User: The target is a NUDIX hydrolase from Actinomycetes, possibly a single domain of it: MMLHRKTDELTQWEIPGGKLEPGEEPEQTAVRELREEVGVEVDIERRLGEREFFQGDCRMVYTWFLAAITSGRPEPLEPIHDRLSYHHVAEWADMVDQLSPNSRNFISEVSRGGISL

The starting design is a 94-residue minibinder: SKERVLVGIYKYLPPDEELAGEVAKRLAKVYLEDPENALKRVRKLAESAGSGEIVRQHIKKVVENTKDEEKRERLKEFLKKADEIVKEKEAANN

Backbone model:
């Protein structure tokens, strides 16, 4: 599942998620962000991995999780997202130029064997 | 079986000394060509915990190591403005 961000400044497909908040564990943030952005309750099934990278001048780390939906029907709940769509990970290679930097990093890790799906 | 979804969670990390040095050199070069762009980037760095302060310290080192007097004076102005941005952001966070 991917969210389509469409603002005046940026158009891209992205993995749902957000910024870790002080006092939260990453799994708690993952559950909260899916609730806020997509309207679903989830159980975190696996921590898939993490990668440090740079976005502009900023150093960041992303952690990815696989989550199982326990209730709710996915829909884009935030104004910056106009669409929600299911893309199989194999399809991402054909749409790289439409992906967010984080989504590109994720598929790169899958391709090189750093993340096992 | 249940429907599954990917989710990505990120946090900012403060730069290490090597990265801070590289960022400071890059920002100094940008400032000499486009001061507004350099200052905008400093403002973004100042929003990351600790990143503004360490990069500002390395901007000071770039100024000290710049031998061209004209460039050094321009970069002293950059340092002064960067310091004001970092202090302003620290006050807003408190």
């Amino acid at each position: 599942m991917m969210l389509h961000r469409k603002t005046d400044e940026l158009t891209q497909w992205e993995i749902p998620g957000g910024k870790l908040e002080p006092g939260e564990e990453p799994e708690q943030t993952a559950v909260r962000e899916l609730r806020e952005e997509v309207g679903v309750e989830v159980d975190i099934e696996r921590r898939l991995g993490e990668r440090e990278f740079f976005q502009g001048d900023c150093r960041m780390v992303y952690t990815w999780f696989l989550a199982a939906i326990t209730s709710g029907r996915p829909e884009p709940l935030e104004p910056i997202h106009d669409r929600l769509s299911y893309h199989h990970v194999a399809e991402w290679a054909d749409m790289v130029d439409q992906l967010s930097p984080n989504s590109r990093n994720f598929i790169s890790e899958v391709s090189r064997g750093g993340i096992s799906l | 079986s249940k429907e599954r979804v990917l989710v990505g969670i990120y946090k900012y990390l403060p730069p290490d000394e090597e990265l801070a040095g590289e960022v400071a050199k890059r920002l100094a070069k940008v400032y000499l060509e486009d001061p507004e762009n350099a200052l905008k980037r400093v403002r973004k760095l100042a929003e990351s915990a600790g990143s503004g302060e360490i990069v500002r310290q390395h901007i000071k080192k770039v100024v000290e190591n710049t031998k061209d007097e004209e460039k050094r004076e321009r970069l002293k102005e950059f340092l002064k403005k960067a310091d004001e941005i970092v202090k302003e952001k620290e006050a807003a966070n408190n």

What does the site look like?

Expert: The binder's first strand lies between target strands, making backbone hydrogen bonds to target P16, G18 and L20 on one side and V61, T63, F65 and A67 on the other. Its first two helices meet the target around F54 and D57. Every structure here is predicted, and every effect rests on the model's rating of the interface, with nothing measured.

User: Take V5N, Y10S and P15L. On the binder's strand, V5 touches target M1, L34 and A67, and Y10 touches target G18, K19, M60 and Y62. Loop residue P15 grazes target R59. What happens?

Expert: This variant is a far better predicted binder and becomes the parent, the design that further substitutions build on. N5 hydrogen-bonds to target Y86, S10 keeps the backbone bonds without the ring's packing, and L15 makes only glancing contact. The new polar bond or reduced bulk at position 10 may help, but their effects cannot be separated.

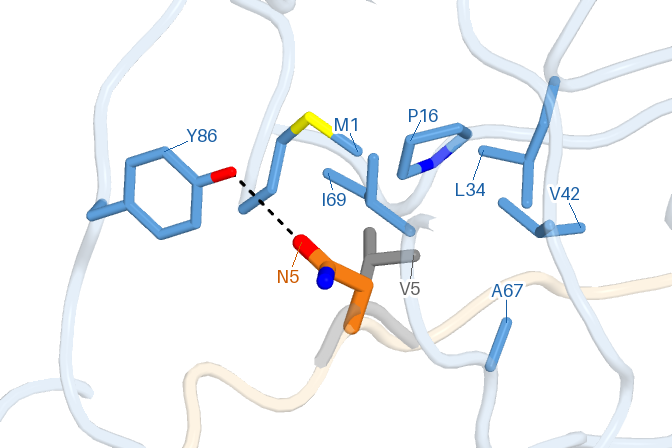
V5N near target M1, A67, I69 and Y86, with the old side chain gray, the new one orange and target residues blue. These views use one predicted model apiece and draw its polar contacts as dashes; the text goes by what most predictions agree on, which may be fewer bonds.

User: What about Y12R, L13S and L15I? Y12 ends the strand against target K19, C58 and M60, L13 contacts target E52 and R59 through V61, and L15 skims the surface.

Expert: The result is a far poorer predicted binder. It has no reliable pose, so new contacts are unknown. Replacing neighboring aromatic and aliphatic side chains with polar ones plausibly loosens the strand's end.

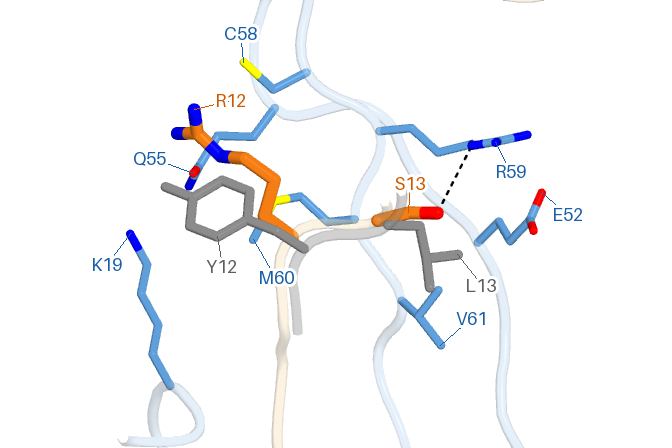
Y12R and L13S beside target K19, E52, R59 and M60.

User: And E3L, L6S, L13V and R41M? E3 touches target Y86, strand residue L6 meets target I15, W92 and F106, and L13 lies against target R59 through V61. Helical R41 forms a salt bridge with target D57.

Expert: That makes a far poorer predicted binder, which cannot be placed with confidence. Serine would poorly fill a hydrophobic pocket and methionine cannot form a salt bridge, so there are several possible causes.

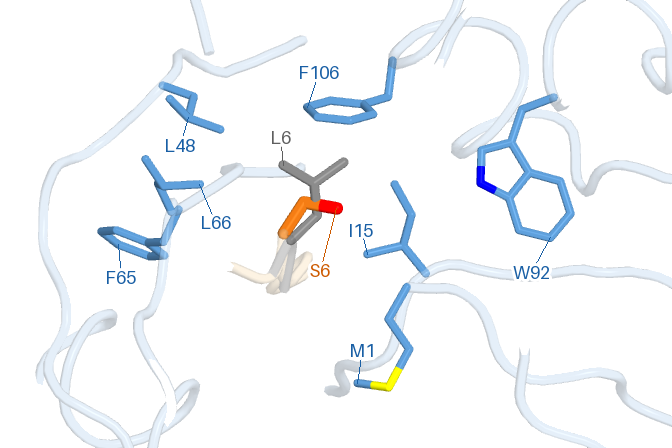
L6S among target I15, W92 and F106.

User: How do I9R and L15I fare? Mid-strand I9 rests against target L20, T29, A30 and F65, while L15 hardly makes contact.

Expert: They give a far poorer predicted binder with no dependable pose. Burying arginine's charge in a largely nonpolar patch is the likely problem, although L15I is not excluded.

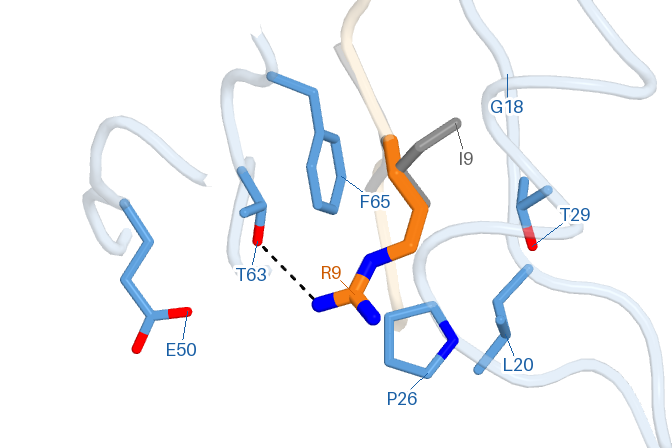
I9R near target L20, T29 and F65.

User: Consider N5H, I9F and L45F. N5 hydrogen-bonds to target Y86, I9 occupies that same patch, and helical L45 touches target D57 and C58.

Expert: This is a far poorer predicted binder too, and its placement is uncertain. Phenylalanine is nonpolar but may be too large for position 9, and the other substitutions could contribute.

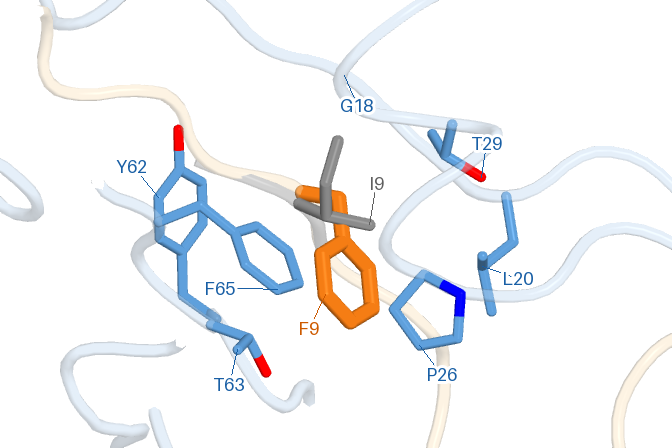
I9F near target L20, P26, T29 and F65.

User: What of L6I, G8V, S10V and S48V? L6 sits by target F106, the backbones of G8 and S10 bond to target P16, G18 and L20, and loop residue S48 brushes target C58.

Expert: The variant is a far poorer predicted binder, without a trustworthy pose. Glycine fits where strands pass very close, so a branched side chain at position 8 may obstruct pairing.

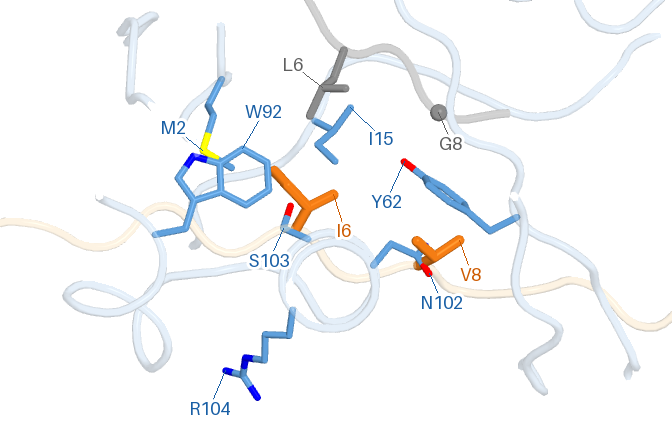
L6I and G8V overlaid on the parent's pose, near target I15, Y62, W92 and N102.

User: Suppose L6I comes with just L45M. L6 contacts target I15, W92 and F106, and L45 contacts target D57 and C58.

Expert: The pair yields a poorer predicted binder. I6 trades target W92 for L48 and W64, while M45 loses target C58. Isoleucine's branching near the backbone may suit the pocket less well. The smaller drop suggests that L6I alone does not explain the preceding result.

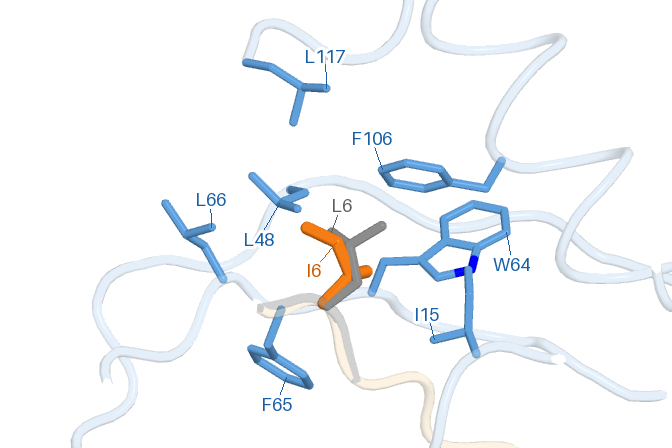
L6I among target I15, L48, W64 and F106.

User: What do E3D, L6G, V7L and L13R do? E3 meets target Y86, L6 occupies its pocket, strand residue V7 touches target A30, L34 and F65, and L13 lies by target E52 and R59.

Expert: They produce a far poorer predicted binder whose contacts cannot be read reliably. Glycine would empty the pocket and make the strand more flexible, while leucine might crowd position 7.

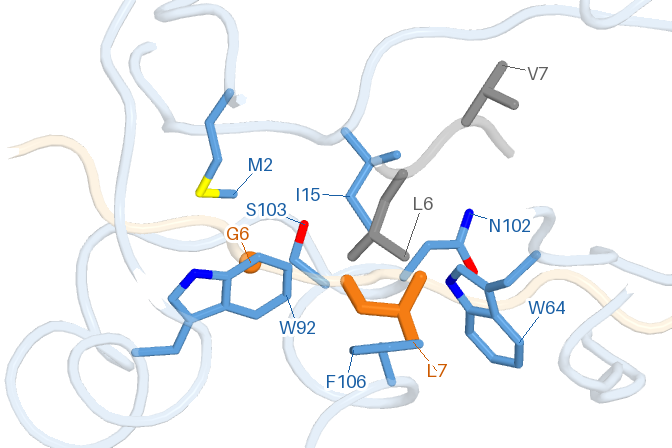
V7L and L6G overlaid on the parent's pose, near target I15, W64, W92 and F106.

User: How about L6F and E22R? L6 touches target I15, W92 and F106, while E22, in the first helix, has no lasting contact.

Expert: This is a better predicted binder, and it becomes the parent. F6 reaches target L48, L66, V89, W92, F106 and L117, while R22 still has no stable partner. Fuller occupation of the hydrophobic pocket is the likelier explanation, though the charge reversal could matter.

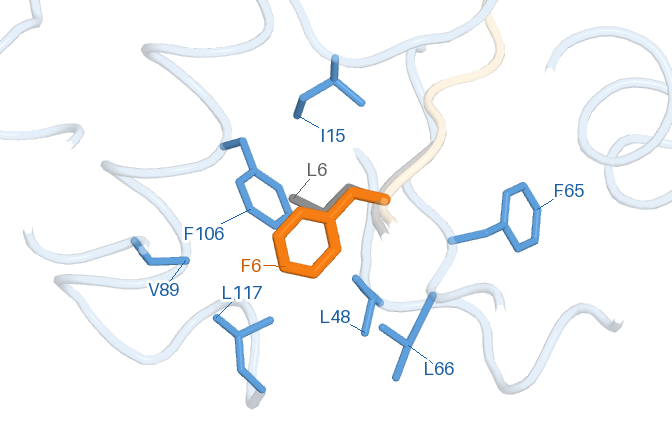
L6F among target L48, L66, V89, F106 and L117.

User: And S10G, L13D and L19F? S10 now touches target Y62, L13 contacts target E52 and R59 through V61, and helical L19 leans on target F54.

Expert: Together they make a far poorer predicted binder. G10 and D13 keep their backbone bonds but lose their packing, and F19 moves to target K19 and P22, suggesting that the helix shifts. Aspartate probably cannot replace leucine's nonpolar surface, especially near acidic target E52.

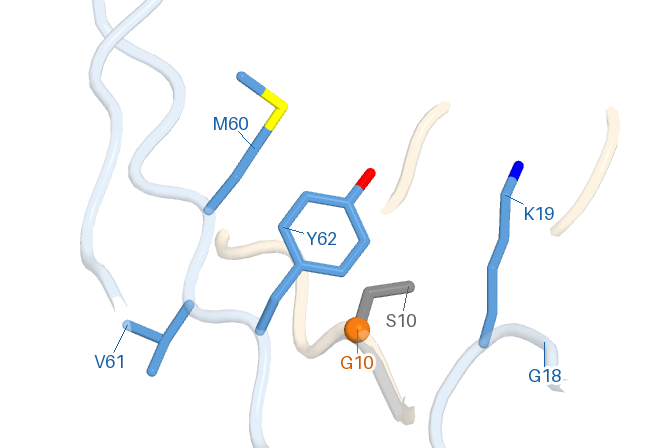
S10G beside target G18, K19 and Y62.

User: What follows from R4H and K11Y? Loop residue R4 has a backbone bond to target M1. Strand residue K11 touches target L20 and V61 and bonds to the latter's backbone.

Expert: It is about as good a predicted binder as the parent, which is retained. Y11 reproduces lysine's contacts, and H4 keeps its backbone bond while adding target L66 and L117. Both positions may tolerate these changes because their hydrogen bonds use the backbone.

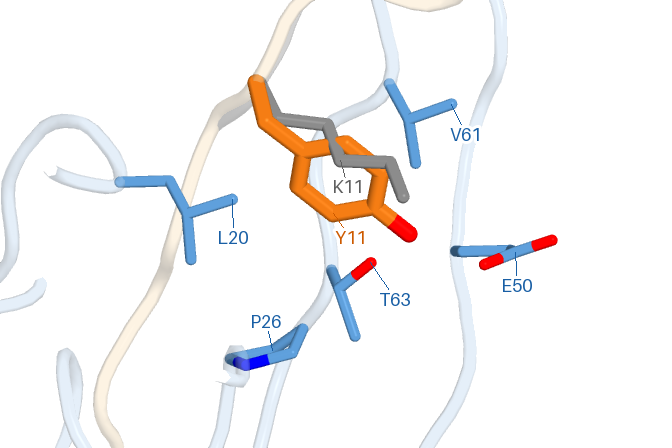
K11Y beside target L20 and V61.

User: Take K11A, Y12F and R41K. K11 touches target L20 and V61, Y12 hydrogen-bonds to target K19, and R41 pairs with target D57.

Expert: A far poorer predicted binder results, with no credible pose. Even conservative changes remove something: phenylalanine lacks the hydroxyl, and lysine lacks arginine's hydrogen-bonding geometry. Those losses may add to alanine's reduced packing.

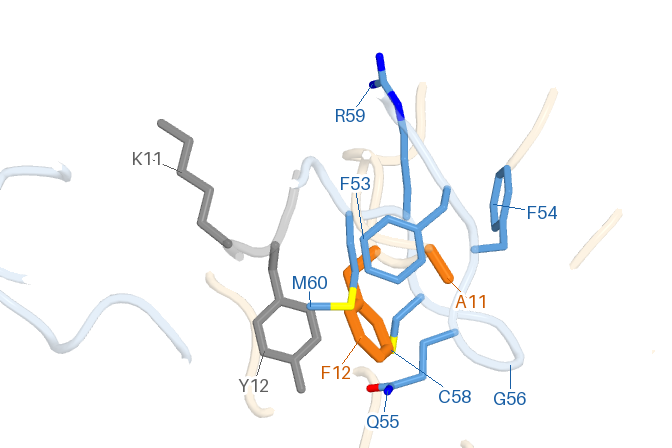
Y12F and K11A overlaid on the parent's pose, near target F54, C58, R59 and M60.

User: What about L13Y, V23A, R26A and K44Q? L13 contacts target E52 and R59 through V61. In the helices, V23 touches target D57, R26 forms a salt bridge with it, and K44 sits near the like charge of target K19.

Expert: This variant is a far poorer predicted binder. Y13 loses target E52 and M60, and A23, A26 and Q44 have no persistent contacts. Losses there and around target D57 probably outweigh any relief of charge repulsion.

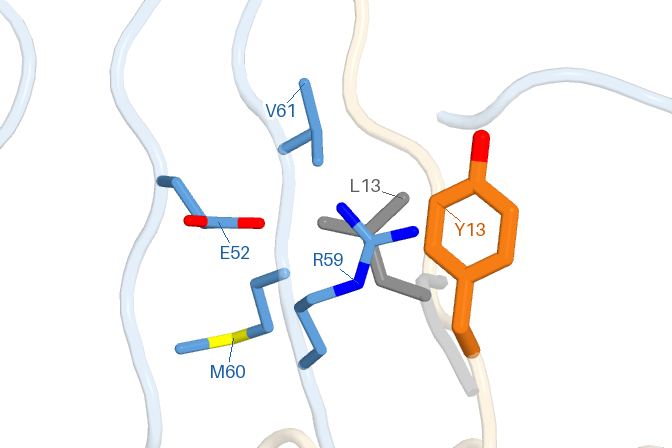
L13Y beside target E52, R59, M60 and V61.

User: Consider N5V, F6I, I9V and Y12I, all on the strand. N5 bonds to target Y86, F6 fills the pocket by target F106, I9 meets target L20 and F65, and Y12 touches target K19, C58 and M60.

Expert: The combination is a far poorer predicted binder. V5 loses the bond to target Y86, I6 no longer reaches target V89, W92 or L117, and I12 retains only target M60. V9 keeps its contacts and adds target P26, so the other substitutions look more responsible.

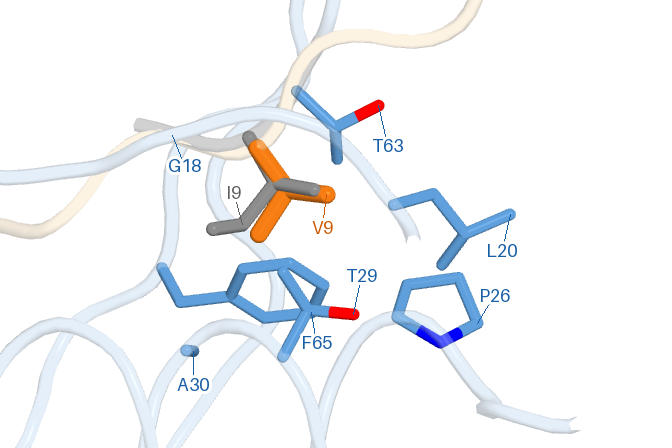
I9V among target L20, P26, A30 and F65.

User: How do R4K, L15M, L19W and R26Y compare? R4 bonds to target M1, L15 grazes target F54, D57 and R59, L19 touches target F54, and R26 pairs with target D57.

Expert: They give a far poorer predicted binder. K4 keeps its backbone bond and W19 touches target F54 and R59, but M15 and Y26 make no steady contact. Binder P14 also loses its bond to target R59. The missing salt bridge and a disturbed loop are plausible causes.

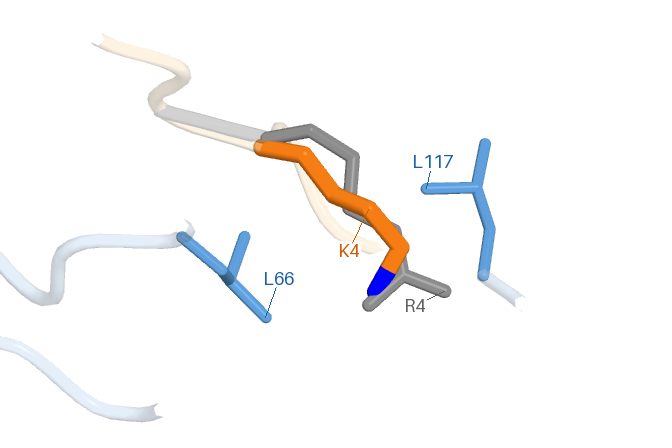
R4K beside target L66 and L117.

User: And I9V, E17D, L19N and D83E? I9 contacts target L20, T29, A30 and F65, and L19 touches target F54. Helical E17 and D83 have no regular target partners.

Expert: Here the variant is a better predicted binder and becomes the parent. V9 adds target P26, N19 still touches target F54, and L15 now settles against that ring too, although F6 loses target V89 and W92. Valine may fit more comfortably, but it also appears in a far poorer variant, and the contacts do not clearly explain the gain.

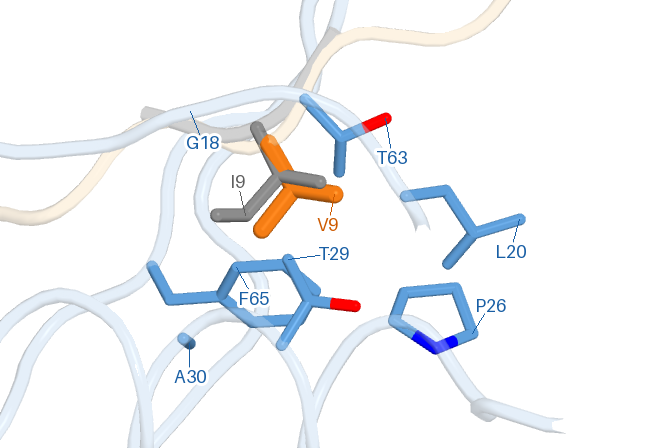
I9V among target L20, P26, T29, A30 and F65.

User: What happens with E3I, F6L, G8K and L15A? E3 touches target Y86, F6 occupies its pocket, G8 bonds to target P16 and G18, and L15 meets target F54.

Expert: That is a far poorer predicted binder, lacking any reliable placement. As with G8V, a side chain at position 8 may block strand pairing, though neither substitution appears alone.

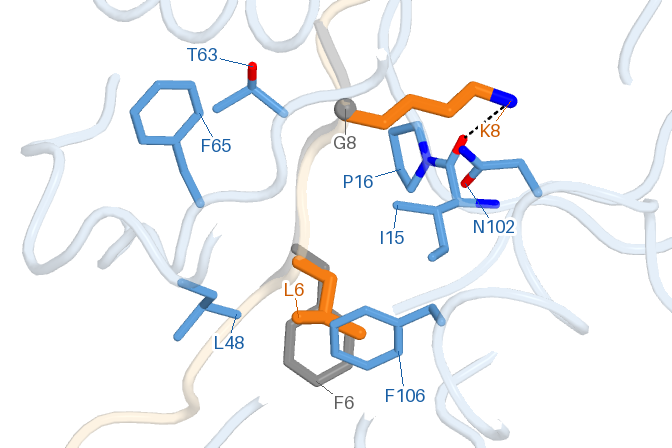
F6L and G8K near target I15, P16, F65 and F106.

User: What about K2G, F6L and R26M? Loop residue K2 touches target H88, F6 contacts target I15, L48, L66, F106 and L117, and R26 pairs with target D57.

Expert: The outcome is a poorer predicted binder. G2 loses its contact, L6 reaches only target I15, W92 and F106, and M26 merely brushes target D57. A less filled pocket and the lost salt bridge could both contribute.

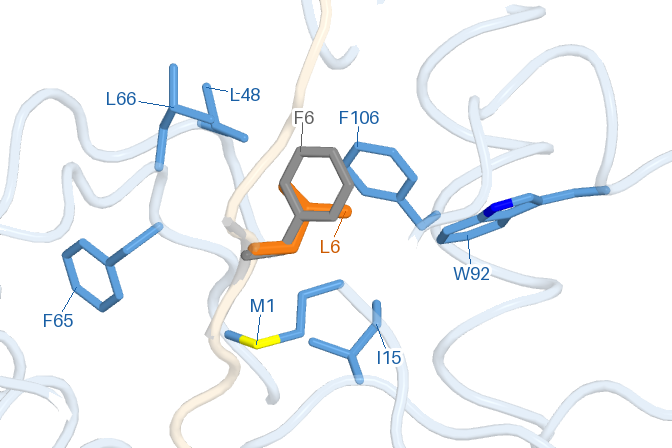
F6L among target I15, L48, L66, W92 and F106.

User: Which design comes out best overall?

Expert: The best carries V5N, L6F, I9V, Y10S, P15L, E17D, L19N, E22R and D83E: SKERNFVGVSKYLPLDDENAGRVAKRLAKVYLEDPENALKRVRKLAESAGSGEIVRQHIKKVVENTKDEEKRERLKEFLKKAEEIVKEKEAANN

It is a far better predicted binder than the starting design, with a confidently modelled interface.

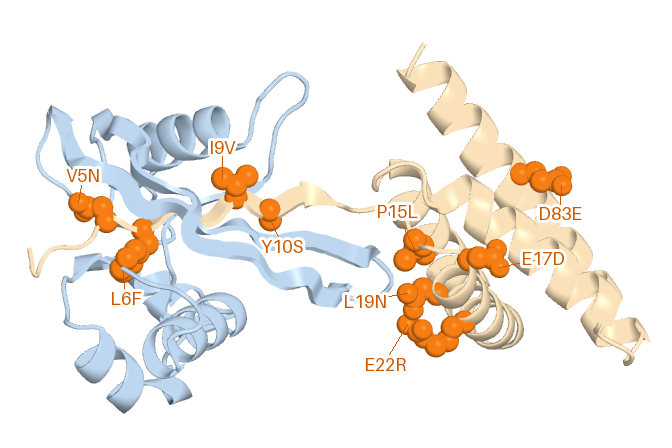
The final complex, with the target pale blue, the binder pale orange and side chains that differ from the start as orange spheres.

User: So what does this target want from a binder?

Expert: The predictions favor a strand paired with the target on both edges, though the substitutions come in groups, so individual preferences are inferred. Along the binder, they favor asparagine at 5 to bond with target Y86, phenylalanine at 6 for the hydrophobic pocket, compact nonpolar residues at 7 and 9, and glycine at 8. Serine suffices at 10, and lysine or tyrosine fits at 11. Y12 and L13 appear to secure the strand's end, while R26 and R41 supply positive charge around target D57.

They disfavor side chains at 8, charge or bulk at 9, very small residues at 6, polar replacements at 13, and removal of the arginines that pair with target D57.